# Shaping an antibody against a TfoX/Sxy family regulator

How can an antibody grip a surface that is partly greasy and partly polar? The target is a TfoX/Sxy family transcriptional regulator of competence genes from Pedobacter, and the sequence used may be just one domain of it. Its site places methionines and aromatic rings beside serine-rich stretches and a loop with exposed glycine backbone. A binder must cover the nonpolar patches without leaving nearby hydrogen-bonding groups buried and unpaired.

All structures and binding outcomes here are computational estimates, and none has been measured.

Target sequence: MRAYNETLALRVAERLMHIQDVEEKEMFSGLVFMVNGKMCLGVSKNSMMVRLDPNTLENLSDKDGWQQMVMGGRPMKGYISVSEDVLGRNDELDFWVNLALAFNPFAKASKKK

Starting antibody Fv: VH: QVQLVQSGAEVKKPGSSVKVSCKASGGSISELLISWVRQAPGQGLEWMGWILRSFDADNYAQKFQGRVIITADESSNTAYMELNSLKSEDTAVYYCAKLRDNDFDYRPDSNSNAFDIWGQGTMVTVSS VL: DIVLTQTPLSLPVSLGDQASISCRSSQSFVDSNGNTYFHWYLQKPGQSPKLLIYKVSNRFSGVPDRFSGSGSGTDFTLKISRVEAEDLGVYFCSQAMYEGYYTFGAGTKLELK

Numbering runs sequentially along each chain and follows no antibody convention. Antibody residues are marked heavy or light. Each design makes one substitution in the incumbent, the best design so far, and is compared with it.

At the outset, the heavy chain provides most of the interface. Its CDR-H2 loop lies against the target's Phe28 and several methionines, while CDR-H3 reaches the polar stretch from Ser44 to Ser47. The light chain's CDR-L3 meets the target's glycine loop at Gly73.

## 1. Heavy A57S

With heavy A57S in CDR-H2, the modelled interface deteriorates sharply. Heavy Ala57 rests its methyl group against the target's Met76, and serine adds a hydroxyl to that nonpolar contact. Burying an unpaired hydroxyl could be costly, but the variant cannot be placed reliably on the target, so this explanation is tentative.

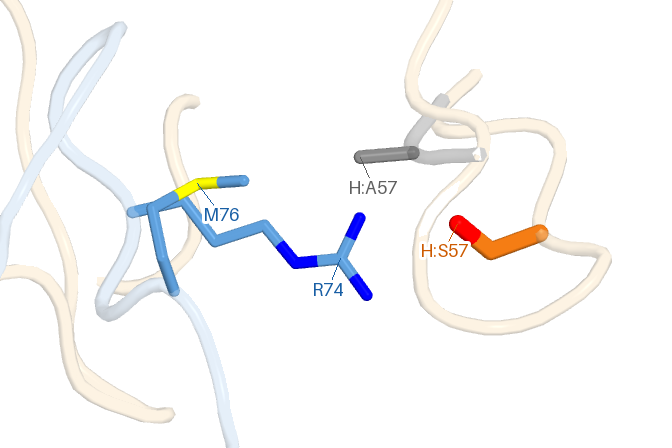
Heavy A57S near target Arg74 and Met76, with the variant laid onto the earlier design's pose, the old side chain in gray, the new one in orange and target residues in blue. The close-ups each come from a single predicted structure, whose polar contacts are dashed; the discussion ignores those that don't recur across predictions.

## 2. Heavy-chain neighbour: light G100L

Light G100L, in CDR-L3, is predicted to impair binding severely. Light Gly100 forms a backbone-to-backbone hydrogen bond with the target's Gly73. Leucine loses that bond and lies against Gly72, which heavy Trp50 no longer covers. Having no side chain probably lets glycine bring the two backbones close together.

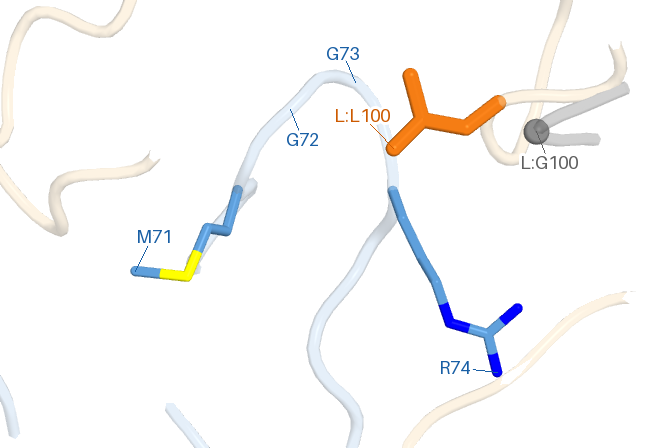
Light G100L beside target Met71, Gly72, Gly73 and Arg74, with the old binder laid onto the new pose.

## 3. Heavy D103K

Heavy D103K, in CDR-H3, is predicted to improve binding. The aspartate only grazes the target's Met71, whereas the lysine settles against Ser29. Nearby, heavy Asn102 gains contact with Phe28, heavy Asp105 bonds to the backbone of Lys45, and the backbone of heavy Tyr106 bonds to Asn46. In exchange, heavy Asp105 loses its bond to Ser47 and heavy Asn113 lets go of Gly72 and Gly73.

No salt bridge appears despite the charge reversal, so the benefit may come from a better seating of the loop. This design becomes the incumbent, and heavy Lys103 is carried forward.

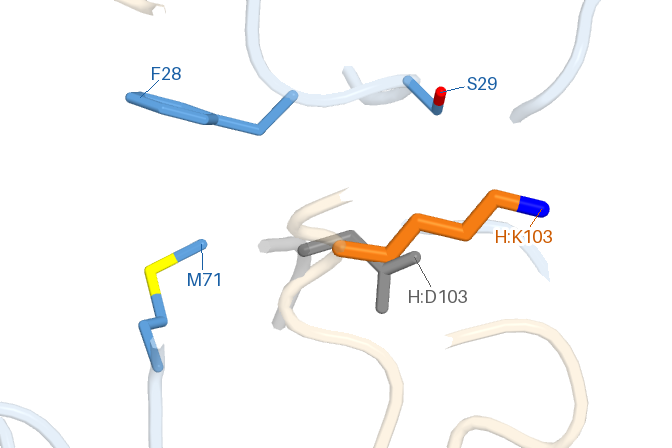
Heavy D103K with target Phe28, Ser29 and Met71.

## 4. Heavy D105I

The modelled interface deteriorates when heavy D105I is made in CDR-H3. Heavy Asp105 hydrogen-bonds to the target's Ser44 and the backbone of Lys45, and leans against Asn46. Isoleucine cannot make those side-chain bonds and merely skims the area. Heavy Trp50 also loses Gly72, and heavy Asn59 loses Arg74. This polar corner seems to need a hydrogen-bond acceptor.

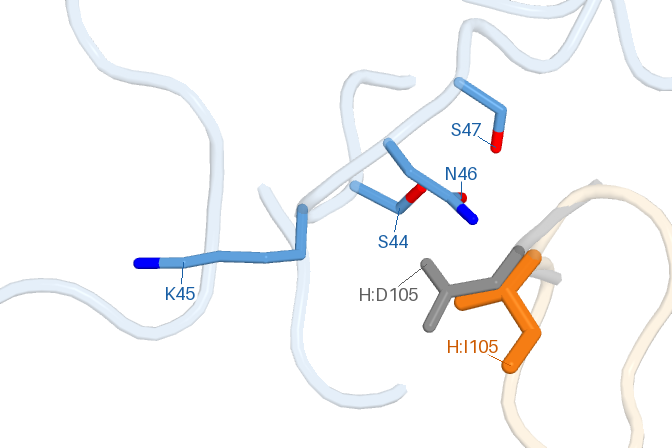
Heavy D105I beside target Ser44, Lys45, Asn46 and Ser47.

## 5. Heavy L33A

Heavy L33A, in CDR-H1, is predicted to impair binding. The leucine only brushes the target's Gly72, and alanine makes no lasting contact, although heavy Asn113 now reaches Gly72. These small changes do not explain the result. The leucine may help support the neighbouring antibody loops.

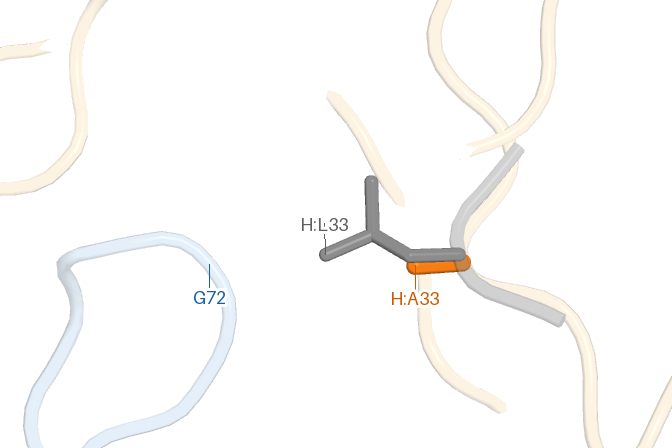
Heavy L33A near target Gly72.

## 6. Heavy S54N

With heavy S54N in CDR-H2, predicted binding is impaired. Both serine and asparagine touch the target's Phe28, and the variant adds a hydrogen bond from its backbone to Ser110. However, heavy Asn102 loses Phe28 and Met71, and heavy Tyr106 loses a backbone bond to Gln67. The larger residue may disturb how the loops share Phe28, which shows why a local gain must be weighed against the whole interface.

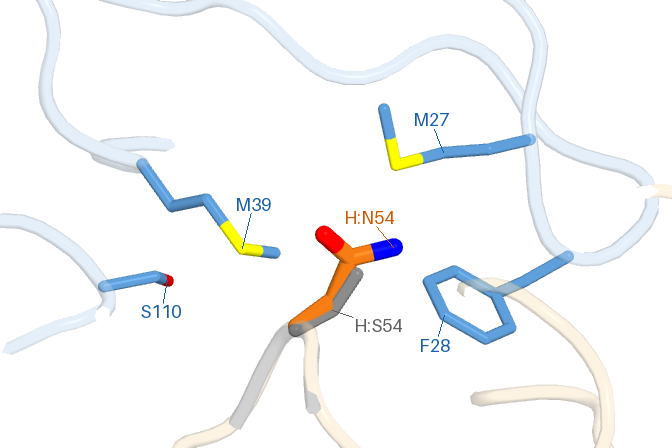
Heavy S54N with target Met27, Phe28, Met39 and Ser110.

## 7. Heavy F104P

Heavy F104P, in CDR-H3, makes the modelled interface deteriorate. In the incumbent, heavy Phe104 occupies a pocket formed by the target's Phe28, Gly30, Val32, Gly42, Val43, Ser44, Met49 and Met69, while its backbone bonds to Ser47 and Ser81. Proline reaches only Phe28, Met69 and Met71, and both backbone bonds disappear.

Heavy Asp105 regains Ser47, but heavy Asn59 loses Arg74 and heavy Asn102 loses Phe28. Proline is probably too short for the pocket, and it also constrains the backbone and lacks an amide hydrogen.

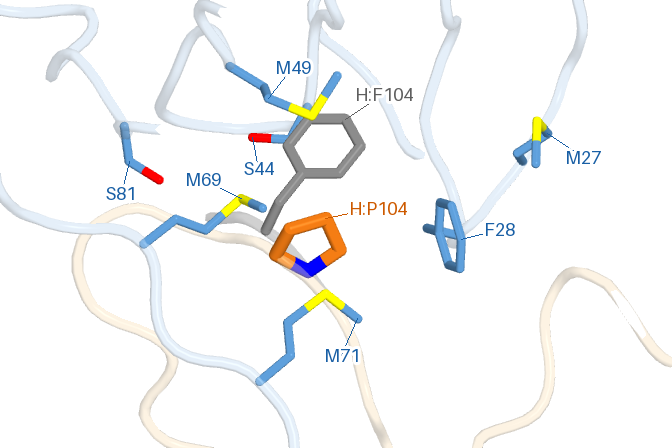
Heavy F104P among target Met27, Phe28, Ser44, Met49, Met69, Met71 and Ser81.

## 8. Heavy A57T

Heavy A57T is predicted to impair binding. Threonine keeps alanine's contact with the target's Met76, so the contacts offer no explanation. Like serine, it brings a hydroxyl next to a nonpolar side chain, which may be the shared cost.

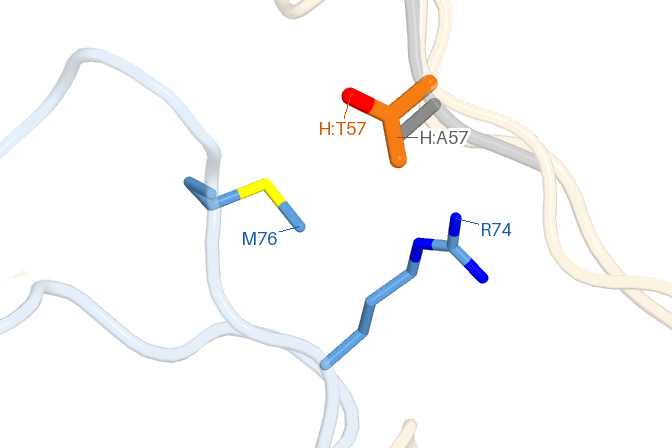
Heavy A57T beside target Arg74 and Met76.

## 9. Heavy F55W

The modelled interface deteriorates greatly with heavy F55W in CDR-H2. Heavy Phe55 nestles among the target's Phe28, Met39, Met49, Met69, Met71, Met76 and Tyr79, where flexible methionines suit an aromatic ring. Tryptophan, although larger, loses Met39 and Met71.

Elsewhere, heavy Asn59 loses its bond to Arg74, heavy Asp105 its contact with Asn46, and heavy Tyr106 its backbone bond to Gln67. The bulkier ring probably fits poorly and shifts the rest of the antibody.

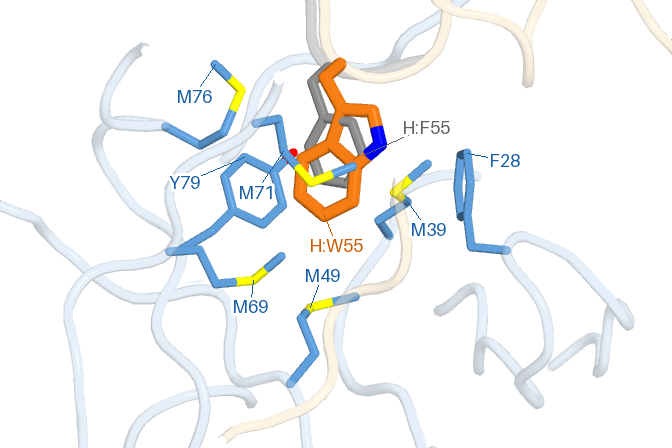
Heavy F55W among target Phe28, Met39, Met49, Met69, Met71, Met76 and Tyr79.

## 10. Heavy F104Y

For heavy F104Y, the prediction is impaired binding. Tyrosine keeps much of phenylalanine's pocket and adds a hydrogen bond to the backbone of the target's Val43, but gives up Gly30, Val32 and the backbone bond to Ser47. Heavy Asn102, Asp105 and Tyr106 lose interactions too. Accommodating the hydroxyl seems to displace the ring. Together with the proline result, this suggests a pocket closely matched to phenylalanine.

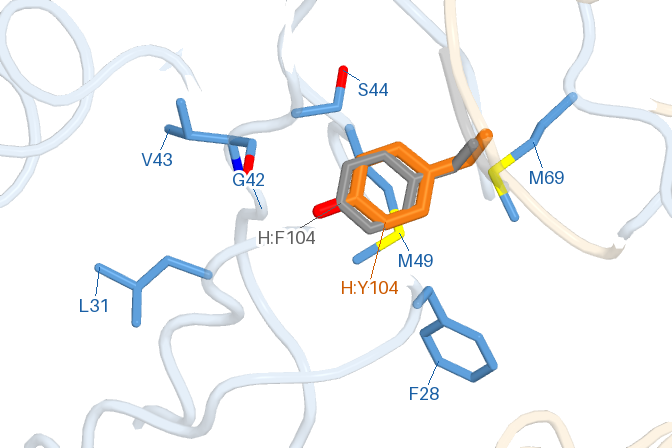
Heavy F104Y with target Phe28, Leu31, Gly42, Val43, Ser44, Met49 and Met69.

## 11. Light Y98W

Light Y98W, in CDR-L3, leaves predicted binding essentially unchanged. The tyrosine has only a glancing contact with the target's Gly73, and tryptophan has no consistent one. Heavy Asn113 gains Gly72 while heavy Tyr106 loses its backbone bond to Gln67. The position appears peripheral, and the incumbent stays.

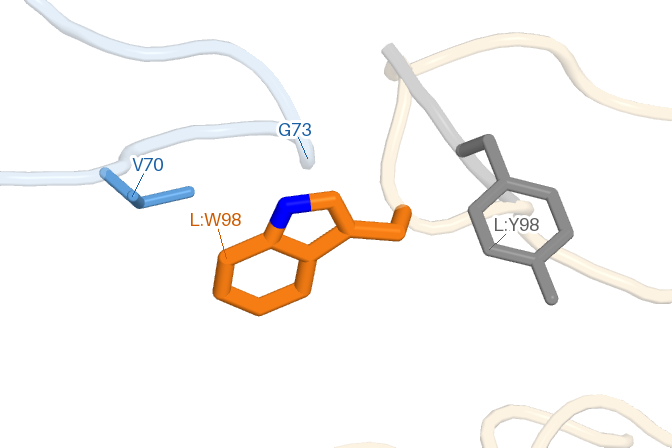
Light Y98W near target Val70 and Gly73.

## 12. Heavy N113Y

With heavy N113Y in CDR-H3, the modelled interface holds about level. Asparagine sits at the fringe of the target's Gly72 and Gly73, while tyrosine lies against Gly72, and light Met97 gains Gly73. Meanwhile, the backbone of heavy Phe104 trades its bonds to Ser47 and Ser81 for one to Ser44, and heavy Asp105 loses its bond to Ser44. Gains and losses plausibly cancel, and the substitution is not kept.

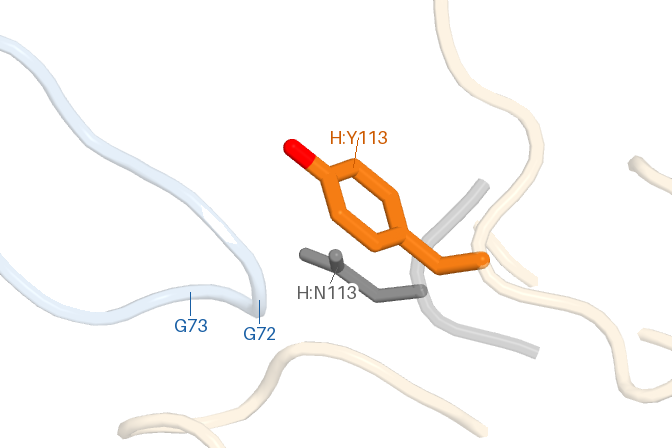
Heavy N113Y beside target Gly72 and Gly73.

## 13. Heavy N59T

Heavy N59T, in CDR-H2, makes little difference to predicted binding. Asparagine both hydrogen-bonds to the target's Arg74 and rests against it, whereas threonine keeps only the bond. Either small polar residue seems adequate here, and the incumbent retains asparagine.

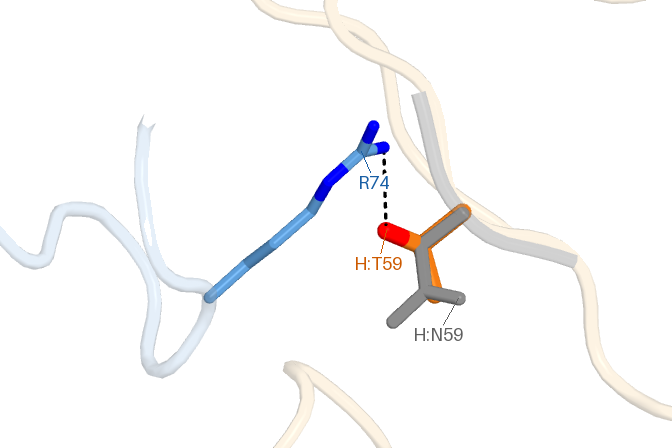
Heavy N59T beside target Arg74.

## 14. Heavy A57N

Under heavy A57N, the modelled interface deteriorates. Asparagine keeps the contact with the target's Met76 and adds a bond to the backbone of Lys77, and heavy Asn113 gains Gly72. But backbone bonds from heavy Asp58 to Arg74 and from heavy Phe104 to Ser81 are lost.

Serine, threonine and asparagine are all larger and more polar than alanine. Bulk alone is an unlikely explanation, since the smallest of them fares worst.

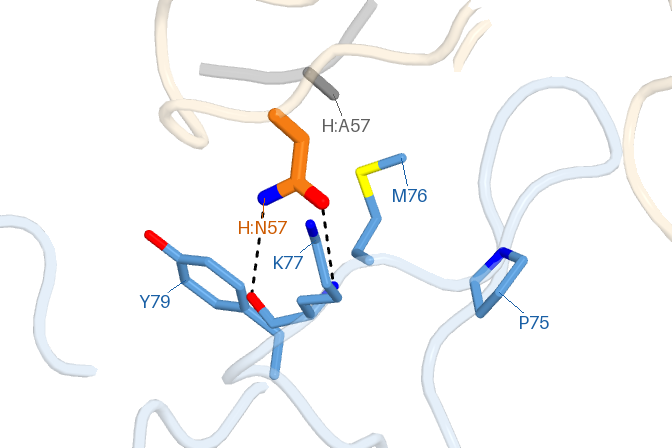
Heavy A57N with target Pro75, Met76, Lys77 and Tyr79.

## 15. Heavy N102L

Heavy N102L, in CDR-H3, improves the modelled interface. Leucine touches the same target residues as asparagine, Phe28 and Met71, though heavy Tyr106 loses its backbone bond to Gln67. The likely gain lies in the chemistry of the contact: a hydrocarbon replaces a similarly sized amide against nonpolar partners, avoiding the cost of stripping water from a polar group. This design becomes the incumbent.

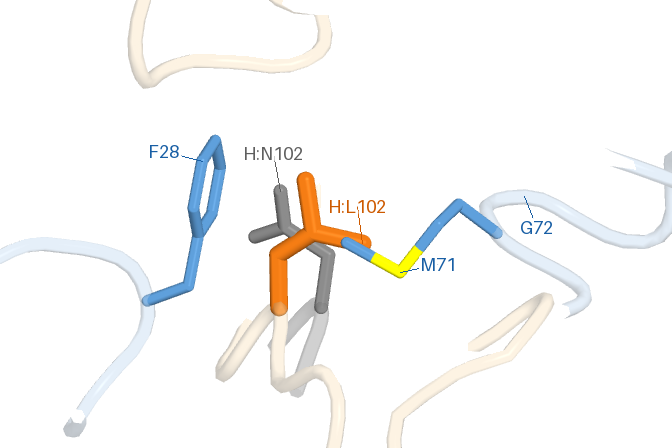
Heavy N102L with target Phe28, Met71 and Gly72.

## The resulting antibody

The best design overall combines heavy D103K and heavy N102L. Its interface is modelled with confidence, and its predicted binding is greatly improved over the start.

Final sequence: VH: QVQLVQSGAEVKKPGSSVKVSCKASGGSISELLISWVRQAPGQGLEWMGWILRSFDADNYAQKFQGRVIITADESSNTAYMELNSLKSEDTAVYYCAKLRDLKFDYRPDSNSNAFDIWGQGTMVTVSS VL: DIVLTQTPLSLPVSLGDQASISCRSSQSFVDSNGNTYFHWYLQKPGQSPKLLIYKVSNRFSGVPDRFSGSGSGTDFTLKISRVEAEDLGVYFCSQAMYEGYYTFGAGTKLELK

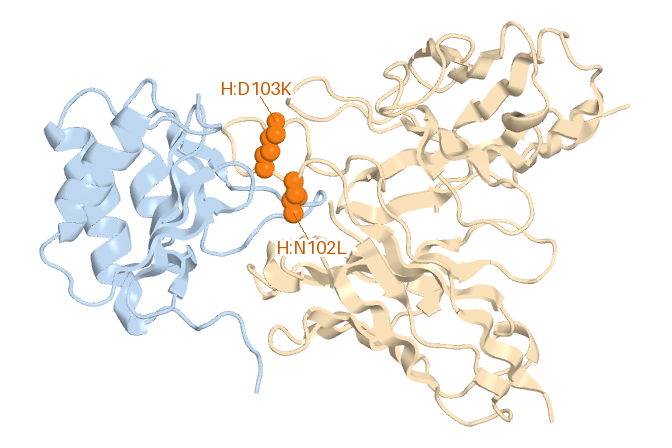
The final complex, with the target in pale blue, the antibody in pale orange and the side chains that differ from the start as orange spheres.

## What this target wants from a binder

The predictions favor a nonpolar core built on heavy Phe55 and heavy Phe104, which fill neighbouring pockets around the target's Phe28, Met49 and Met69. Leucine at heavy 102 extends that core over Phe28 and Met71, and alanine at heavy 57 suits Met76.

Around the core, they favor an acceptor such as heavy Asp105 facing the target's Ser44 and Lys45, lysine over aspartate at heavy 103, and glycine at light 100 for a close backbone approach to Gly73. Heavy Ser54 and Leu33 are best retained. Light 98, heavy 113 and heavy 59 tolerate the alternatives tried, without benefit.

The predictions argue against enlarging either core phenylalanine, putting proline at heavy 104, adding polar groups at heavy 57, making heavy 105 hydrophobic or crowding light 100. An extra hydrogen bond is not enough when it comes at the expense of the surrounding fit.